# Nanobody design against a Bacillota lipoyl-binding domain-containing protein

Target, the lipoyl-binding domain-containing protein: MSFVRFSIRPLLRRYGRKEISKMKTEVKVPLFAEGATKIKINQWLFEVGDKVKAGENLVEATTDKISIHIEAPTSGVLVKKLVEEDDTVLIDQVIAIIADEKED

Starting nanobody (both chains numbered sequentially): QVQLQESGGGLVQPGGSLRLSCAASGSTSSILYMGWYRQAPGKQREQVATIVSNGRTDYADSVKGRFTISRDNAKNTVYLQMNSLKPEDTAVYYCNAGARLGGGGVYESWGQGTQVTVSS

The two are predicted to dock like this:
Amino acid sequence: MSFVRFSIRPLLRRYGRKEISKMKTEVKVPLFAEGATKIKINQWLFEVGDKVKAGENLVEATTDKISIHIEAPTSGVLVKKLVEEDDTVLIDQVIAIIADEKED
Amino acid sequence: QVQLQESGGGLVQPGGSLRLSCAASGSTSSILYMGWYRQAPGKQREQVATIVSNGRTDYADSVKGRFTISRDNAKNTVYLQMNSLKPEDTAVYYCNAGARLGGGGVYESWGQGTQVTVSS
């Protein structure tokens, strides 16, 4: 069972609806297999503006020896990419931003 | 959280230049990106430029080659140098910043906006 899904409920208790509209979800490099030290972004599988569903593969990356995928933690719209193909990234680094489906 | 204050807007003739500034204060160590958007009357807000905390930049096609975003980390300030301004650049320019909240959230802060008018 994946726990990559973002929950908005605790934020609603602290913030009103207007402030919630300003909140987005980070996509970060997860901890992969133990010992993986170099993670390189190979290919984005979506473009900015695309709708994505929780669990979809957003980007293909490579560790030392294998290809892996970094998945969308929530459904929404991909609104920013913070890294480019061929970049080396670290575990827990934020690589993209997903917004709620209601765009303005 | 993060507070943003823009400055530098004004009236300028076509072909002229302006430099916008956006100073960030508050919890600035968690900022992932800062950038500029603009909105002309009756139009949707559009992205103009973004600078990521690692220094990478991104620009709207309509401003590439004319606008430059930069950052002074010591002052927590981003700048938008706007050259070769055209009447279609007329808009309210908004600074924004996205900052990590923890728990997977990113909070996007916005400035109040600064008017840029390009007119003869």
């Amino acid at each position: 069972m994946s726990f990559v899904r973002f929950s908005i409920r605790p934020l609603l208790r602290r913030y009103g609806r207007k402030e919630i509209s300003k909140m987005k979800t980070e996509v970060k490099v997860p901890l992969f297999a133990e010992g993986a030290t170099k993670i390189k972004i190979n290919q984005w599988l979506f473009e900015v503006g695309d709708k994505v569903k929780a669990g979809e593969n957003l980007v293909e990356a490579t560790t030392d020896k294998i290809s892996i995928h970094i998945e969308a933690p929530t459904s929404g719209v991909l609104v920013k990419k913070l890294v480019e193909e061929d970049d080396t990234v670290l575990i827990d680094q934020v690589i993209a931003i997903i917004a709620d489906e209601k765009e303005d | 959280q993060v507070q943003l204050q823009e400055s530098g807007g004004g009236l300028v003739q076509p072909g002229g230049s302006l430099r916008l500034s956006c100073a960030a204060s508050g919890s600035t160590s968690s900022i992932l990106y800062m950038g500029w958007y603009r909105q002309a009357p009756g139009k949707q807000r559009e992205q103009v430029a973004t600078i990521v905390s690692n220094g990478r930049t991104d620009y709207a096609d309509s401003v590439k080659g004319r606008f430059t975003i930069s950052r002074d980390n010591a002052k927590n300030t981003v700048y938008l140098q706007m050259n070769s301004l055209k009447p279609e650049d007329t808009a309210v320019y908004y600074c924004n910043a996205g900052a990590r909240l923890g728990g997977g959230g990113v909070y996007e802060s916005w400035g109040q906006g600064t008017q840029v008018t390009v007119s003869s």

All structures and binding effects here were computed rather than measured, so even the plausible ones remain predictions.

## Trial 1: G104R

G104R, in CDR3, had a strongly negative predicted effect. The binder's Gly104 had formed a backbone-to-backbone hydrogen bond with target Glu26, and with arginine the complex could not be modelled reliably. A long side chain may not fit where the two backbones run so close. The starting design remained the running best.

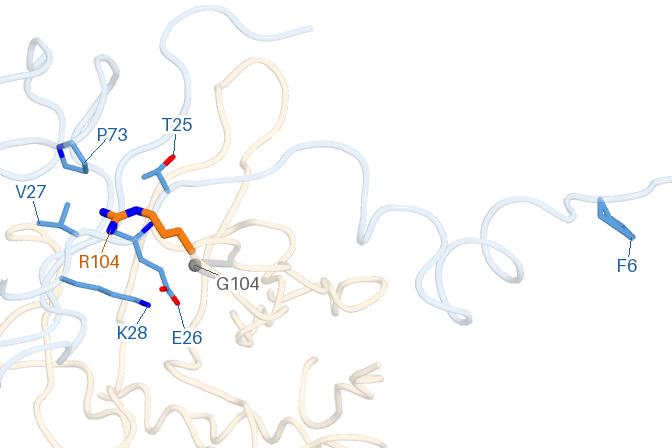
G104R near target Phe6, Glu26 and Lys28, with the old side chain in gray, the new one in orange and target residues in blue. Each close-up shows one of several predicted models, with close polar atoms joined by dashes; the text follows the consensus of the predictions, so the two can differ.

## Trial 2: R100P

The CDR3 change R100P was expected to hurt badly and was dropped. Arg100 had made a salt bridge with target Glu26 and rested against target Val94, despite the like charge of target Lys28 nearby. The variant had no dependable binding geometry. Proline removes both charge and reach, and may also have distorted the loop.

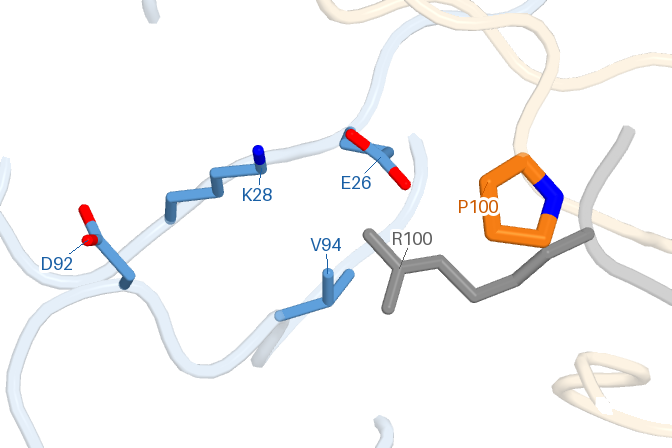
R100P with target Glu26, Lys28, Asp92 and Val94.

## Trial 3: L101F

For L101F, also in CDR3, the predicted effect was negative, and leucine stayed. Leu101 had lain against target Met23. Phenylalanine kept that contact and reached target Tyr15 as well, so the contacts alone did not explain the setback.

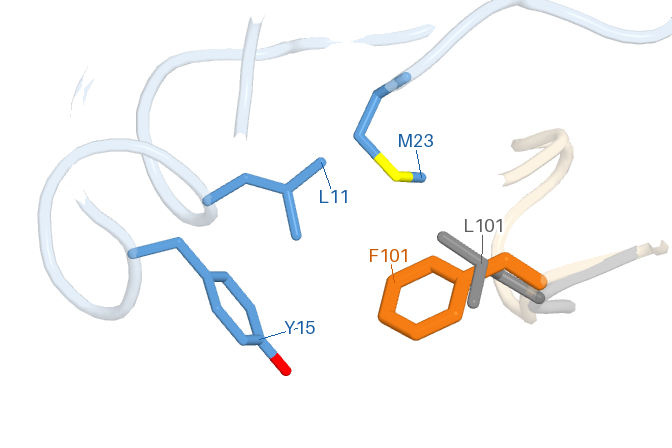
L101F beside target Leu11, Tyr15 and Met23.

## Trial 4: Y107T

Y107T was expected to hurt a great deal and was discarded. Tyr107, in CDR3, had hydrogen-bonded to target Glu19 while leaning on target Lys22 and Met23. With threonine, the binder's placement became uncertain. This short, polar side chain probably could not cover the same surface.

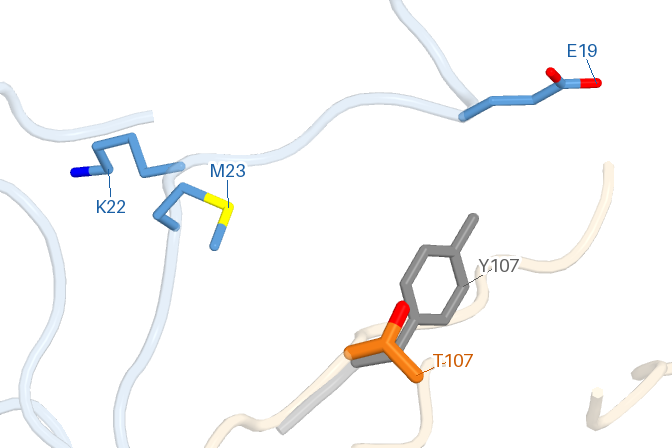
Y107T with target Glu19, Lys22 and Met23.

## Trial 5: G104S

The predicted effect of G104S was sharply negative, so glycine stayed. No trustworthy complex emerged to show whether the backbone hydrogen bond to target Glu26 survived. Since little serine fared as poorly as arginine, the position may lack room for any side chain, or need a backbone shape that glycine adopts most easily.

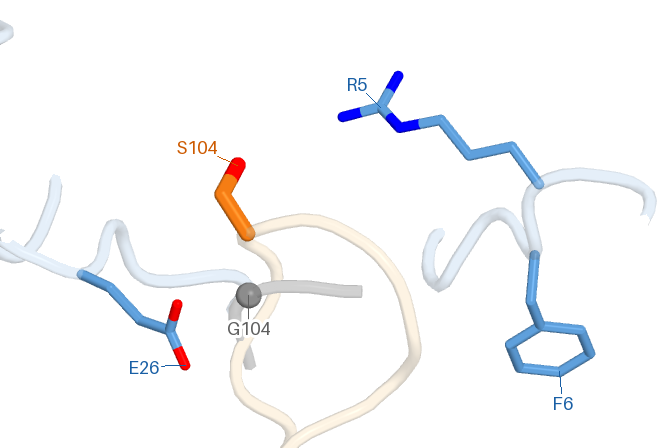
G104S near target Arg5, Phe6 and Glu26.

## Trial 6: T50R

In CDR2, T50R was expected to hurt severely and was not kept. Thr50 had only grazed target Lys80, and the arginine variant could not be placed with confidence. Repulsion between the new positive charge and that lysine was a plausible cause.

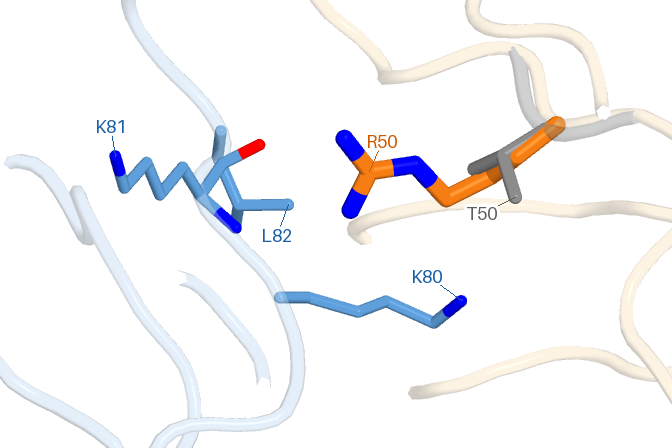
T50R, overlaid on the earlier design's pose, with target Lys80, Lys81 and Leu82.

## Trial 7: G105D

G105D had a positive predicted effect and became the running best. Gly105, in CDR3, had made only glancing contact with target Phe6, Lys24 and Glu26, whereas aspartate settled against target Met23. The added contact may have steadied the loop, and a negative charge could suit this lysine- and arginine-rich part of the target.

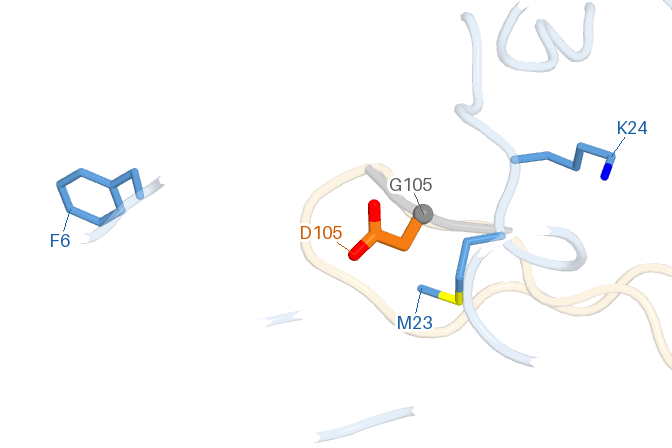
G105D with target Phe6, Met23 and Lys24.

## Trial 8: R100P

Made this time alongside Asp105, R100P again had a strongly negative predicted effect and was dropped. Proline could offer nothing like Arg100's salt bridge to target Glu26, and no reliable complex showed what became of the contact with target Val94. The improvement elsewhere in CDR3 did not compensate.

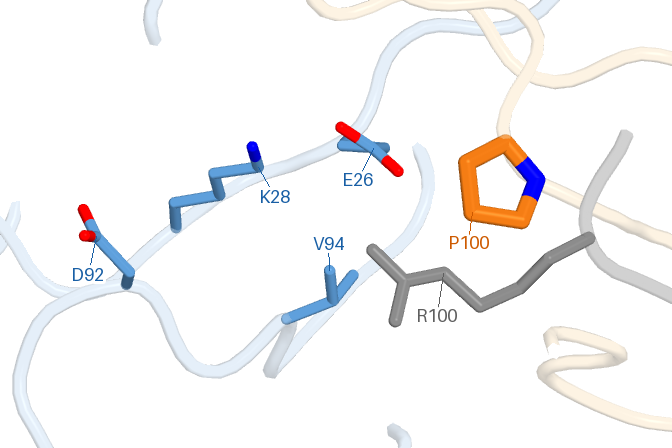
R100P in the Asp105 design, with target Glu26, Lys28, Asp92 and Val94.

## Trial 9: V106L

V106L was expected to hurt greatly, so valine stayed. Val106, in CDR3, had hydrogen-bonded to the backbone of target Lys24 and nestled against that residue and target Glu26 and Ile97. Leucine left the binding geometry unresolved. Valine branches close to the backbone and favors a strand-like shape, and the longer leucine may have disturbed that snug arrangement.

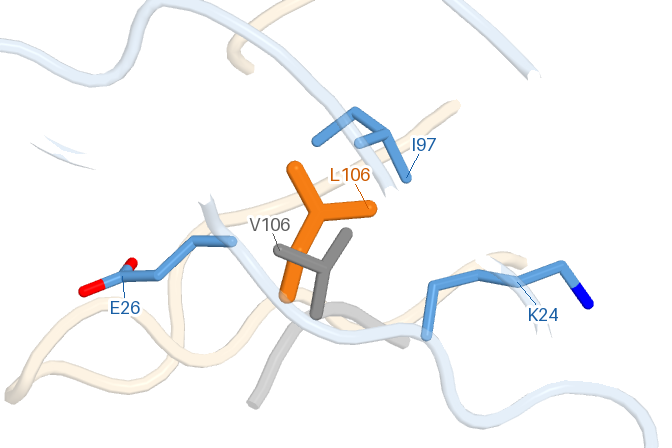
V106L, overlaid on the earlier design's pose, with target Lys24, Glu26 and Ile97.

## Trial 10: V52F

The CDR2 change V52F had a negative predicted effect and was set aside. Val52 had sat against target Leu82, while phenylalanine spread across target Lys80, Lys81 and Leu82. The wider contact gave no obvious reason for the result, though the ring may have fitted awkwardly.

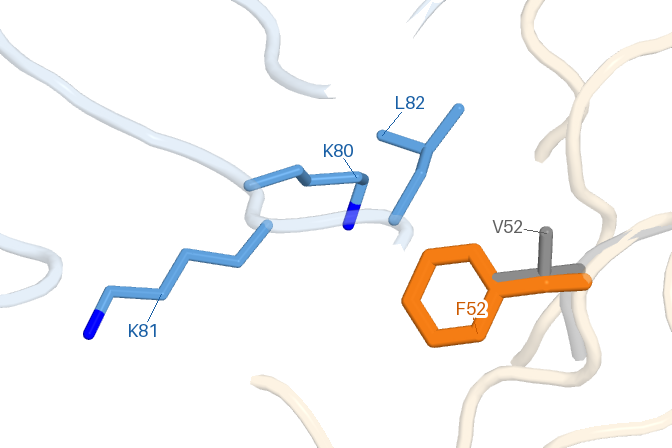
V52F with target Lys80, Lys81 and Leu82.

## Trial 11: E108L

With E108L, the predicted effect was heavily negative, and glutamate was retained. Glu108, in CDR3, had lain along target Lys24 and formed a salt bridge with it, while its backbone hydrogen-bonded to that of target Lys22. The leucine variant yielded no convincing complex, probably because a greasy side chain cannot pair with the lysine's charge.

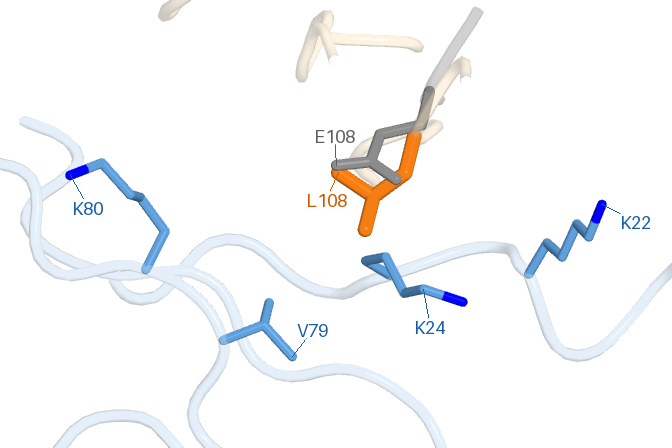
E108L near target Lys22, Lys24, Val79 and Lys80.

## Trial 12: T50D

T50D was expected neither to help nor to hurt appreciably, and the running best stood. Where Thr50 had just brushed target Lys80, aspartate formed a salt bridge with it. However, the binder's framework residue Tyr37 lost its hydrogen bond to the same lysine, so one polar partner seemed simply to replace another.

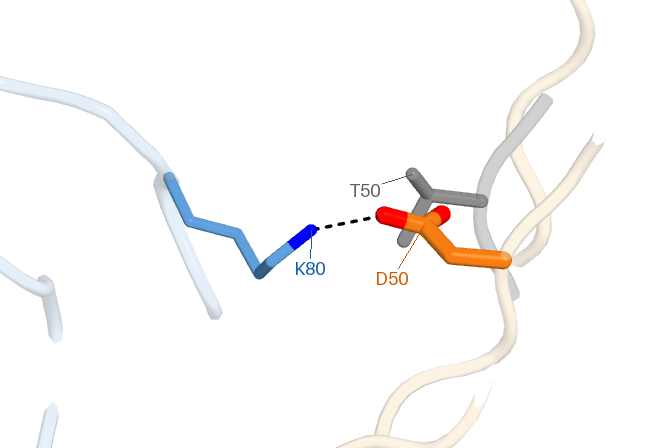
T50D with target Lys80.

## Trial 13: Y107F

The predicted effect of Y107F was roughly neutral, and tyrosine stayed. Removing the hydroxyl eliminated the hydrogen bond to target Glu19, but the ring still lay against target Lys22 and Met23. This suggested that the ring supplied most of the residue's value.

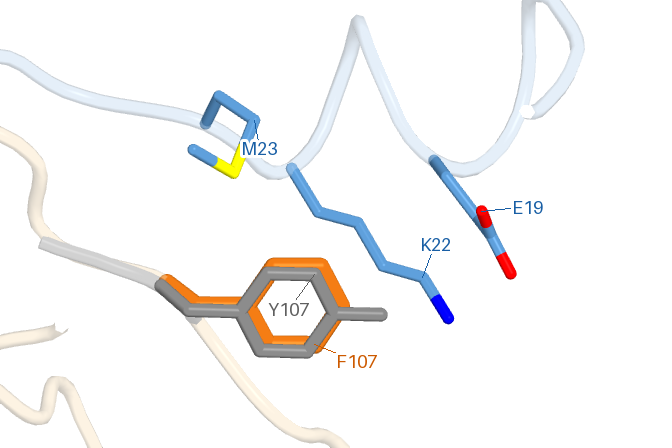
Y107F with target Glu19, Lys22 and Met23.

## Trial 14: R100S

R100S was expected to hurt substantially and was not adopted. Serine hydrogen-bonded to target Glu26 in place of the salt bridge and no longer reached target Val94. Elsewhere, binder Tyr107 came to rest against target Glu19, and binder Val106 lost contact with target Ile97. As with proline, losing arginine's charge and length appeared to outweigh any relief from repulsion by target Lys28.

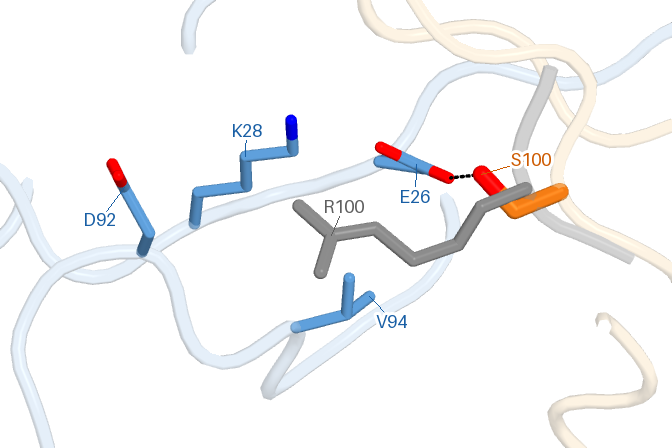
R100S with target Glu26, Lys28, Asp92 and Val94.

## Trial 15: R56A

A large negative effect was predicted for R56A, which was dropped. In the running best, Arg56 of CDR2 lay against target Glu84 and formed a salt bridge with it. Alanine can do little to replace either interaction, and the model no longer placed the binder reliably. The arginine likely anchored CDR2 at this acidic loop.

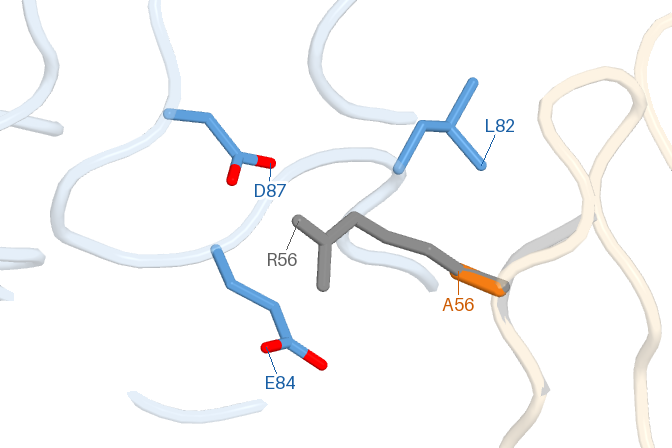
R56A, overlaid on the earlier design's pose, with target Leu82, Glu84 and Asp87.

## Trial 16: Y107V

Y107V was expected to hurt, and the running best was unchanged. Valine still touched target Met23 but lost tyrosine's contact with target Lys22 and its hydrogen bond to target Glu19. Since phenylalanine had managed without that bond, the missing ring was the likelier cause, consistent with the threonine result.

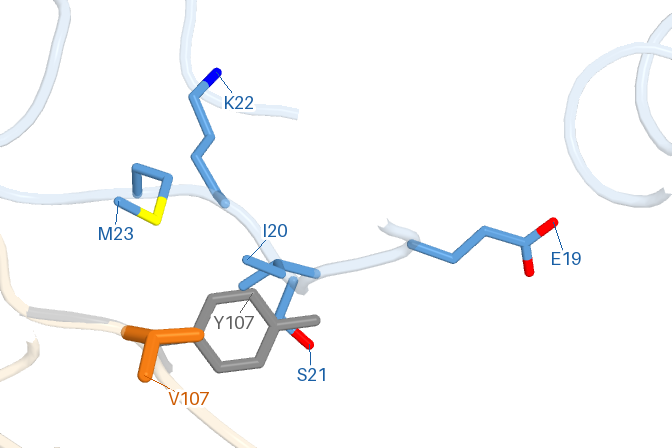
Y107V beside target Glu19, Lys22 and Met23.

## Trial 17: T50F

T50F was expected to help and joined G105D in the running best. Threonine had scarcely reached target Lys80, but phenylalanine pressed against both it and target Leu82. The binder's framework residue Gln47 gained a hydrogen bond to target Lys80 and binder Arg56 met target Val83, although binder Val106 lost contact with target Ile97. The ring probably filled underused space beside the leucine and the lysine's hydrocarbon stem.

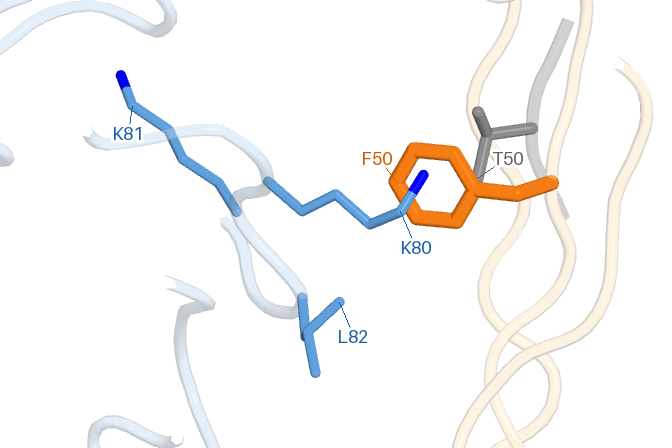
T50F with target Lys80, Lys81 and Leu82.

## Trial 18: F50Q

For F50Q the predicted effect was negative, so phenylalanine stayed. Glutamine traded the ring's contacts with target Lys80 and Leu82 for a hydrogen bond to the lysine. Binder Leu32 also lost contact with target Leu82, and binder Asp58 came near the like-charged target Glu84. Together with the aspartate result, this suggested that nonpolar coverage was worth more here than a polar bond.

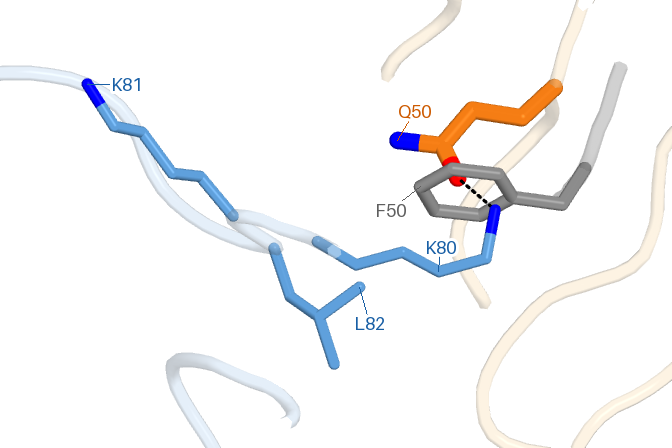
F50Q with target Lys80, Lys81 and Leu82.

## The final design

The best design overall carried G105D and T50F. Together they had a strongly positive predicted effect relative to the start, and the interface was modelled with confidence. In this final model, binder Asp105 also formed a salt bridge with target Arg9, and framework Trp110 rested against target Lys22.

Final nanobody: QVQLQESGGGLVQPGGSLRLSCAASGSTSSILYMGWYRQAPGKQREQVAFIVSNGRTDYADSVKGRFTISRDNAKNTVYLQMNSLKPEDTAVYYCNAGARLGGGDVYESWGQGTQVTVSS

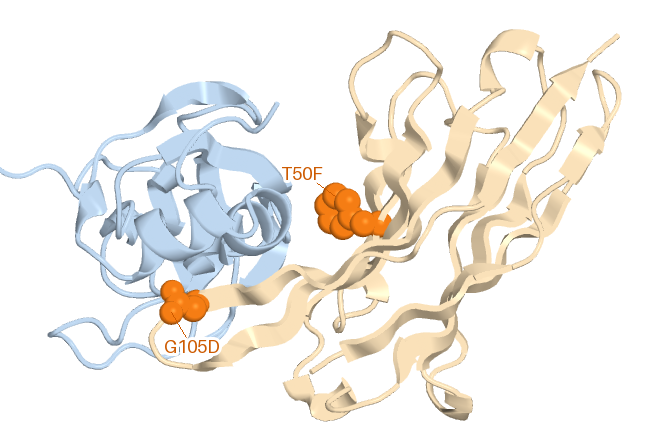
The whole final complex, with the target in pale blue, the binder in pale orange and the side chains changed by T50F and G105D as orange spheres.

## What the predictions favored

Along the target's Lys22 to Glu26 stretch, the predictions favored a CDR3 that paired backbone to backbone through Gly104, Val106 and Glu108. On the binder, that meant glycine at 104, compact valine at 106 and an acidic side chain at 108 facing target Lys24. Arg100 supplied a long, positive partner for target Glu26. Leu101 and Asp105 met target Met23, and position 107 needed an aromatic ring across target Lys22 and Met23, with the hydroxyl optional.

Around target Lys80 and Leu82, they favored a phenylalanine ring at binder position 50 and a small hydrophobic valine at 52. Binder Arg56 provided the positive charge for target Glu84, also pairing with target Asp87 in the final model. The binder's Leu32, Tyr33, Tyr37 and Gln47 contributed contacts too, but were never varied.

On the binder, the predictions argued against side chains at 104, extra bulk at 52, 101 or 106, and small residues at 107. They also disfavored positive charge at 50 and removal of the charged side chains at 56, 100 and 108. Extra contacts alone did not ensure a better prediction: the gains came at positions 50 and 105, where the original residues had hardly engaged the target.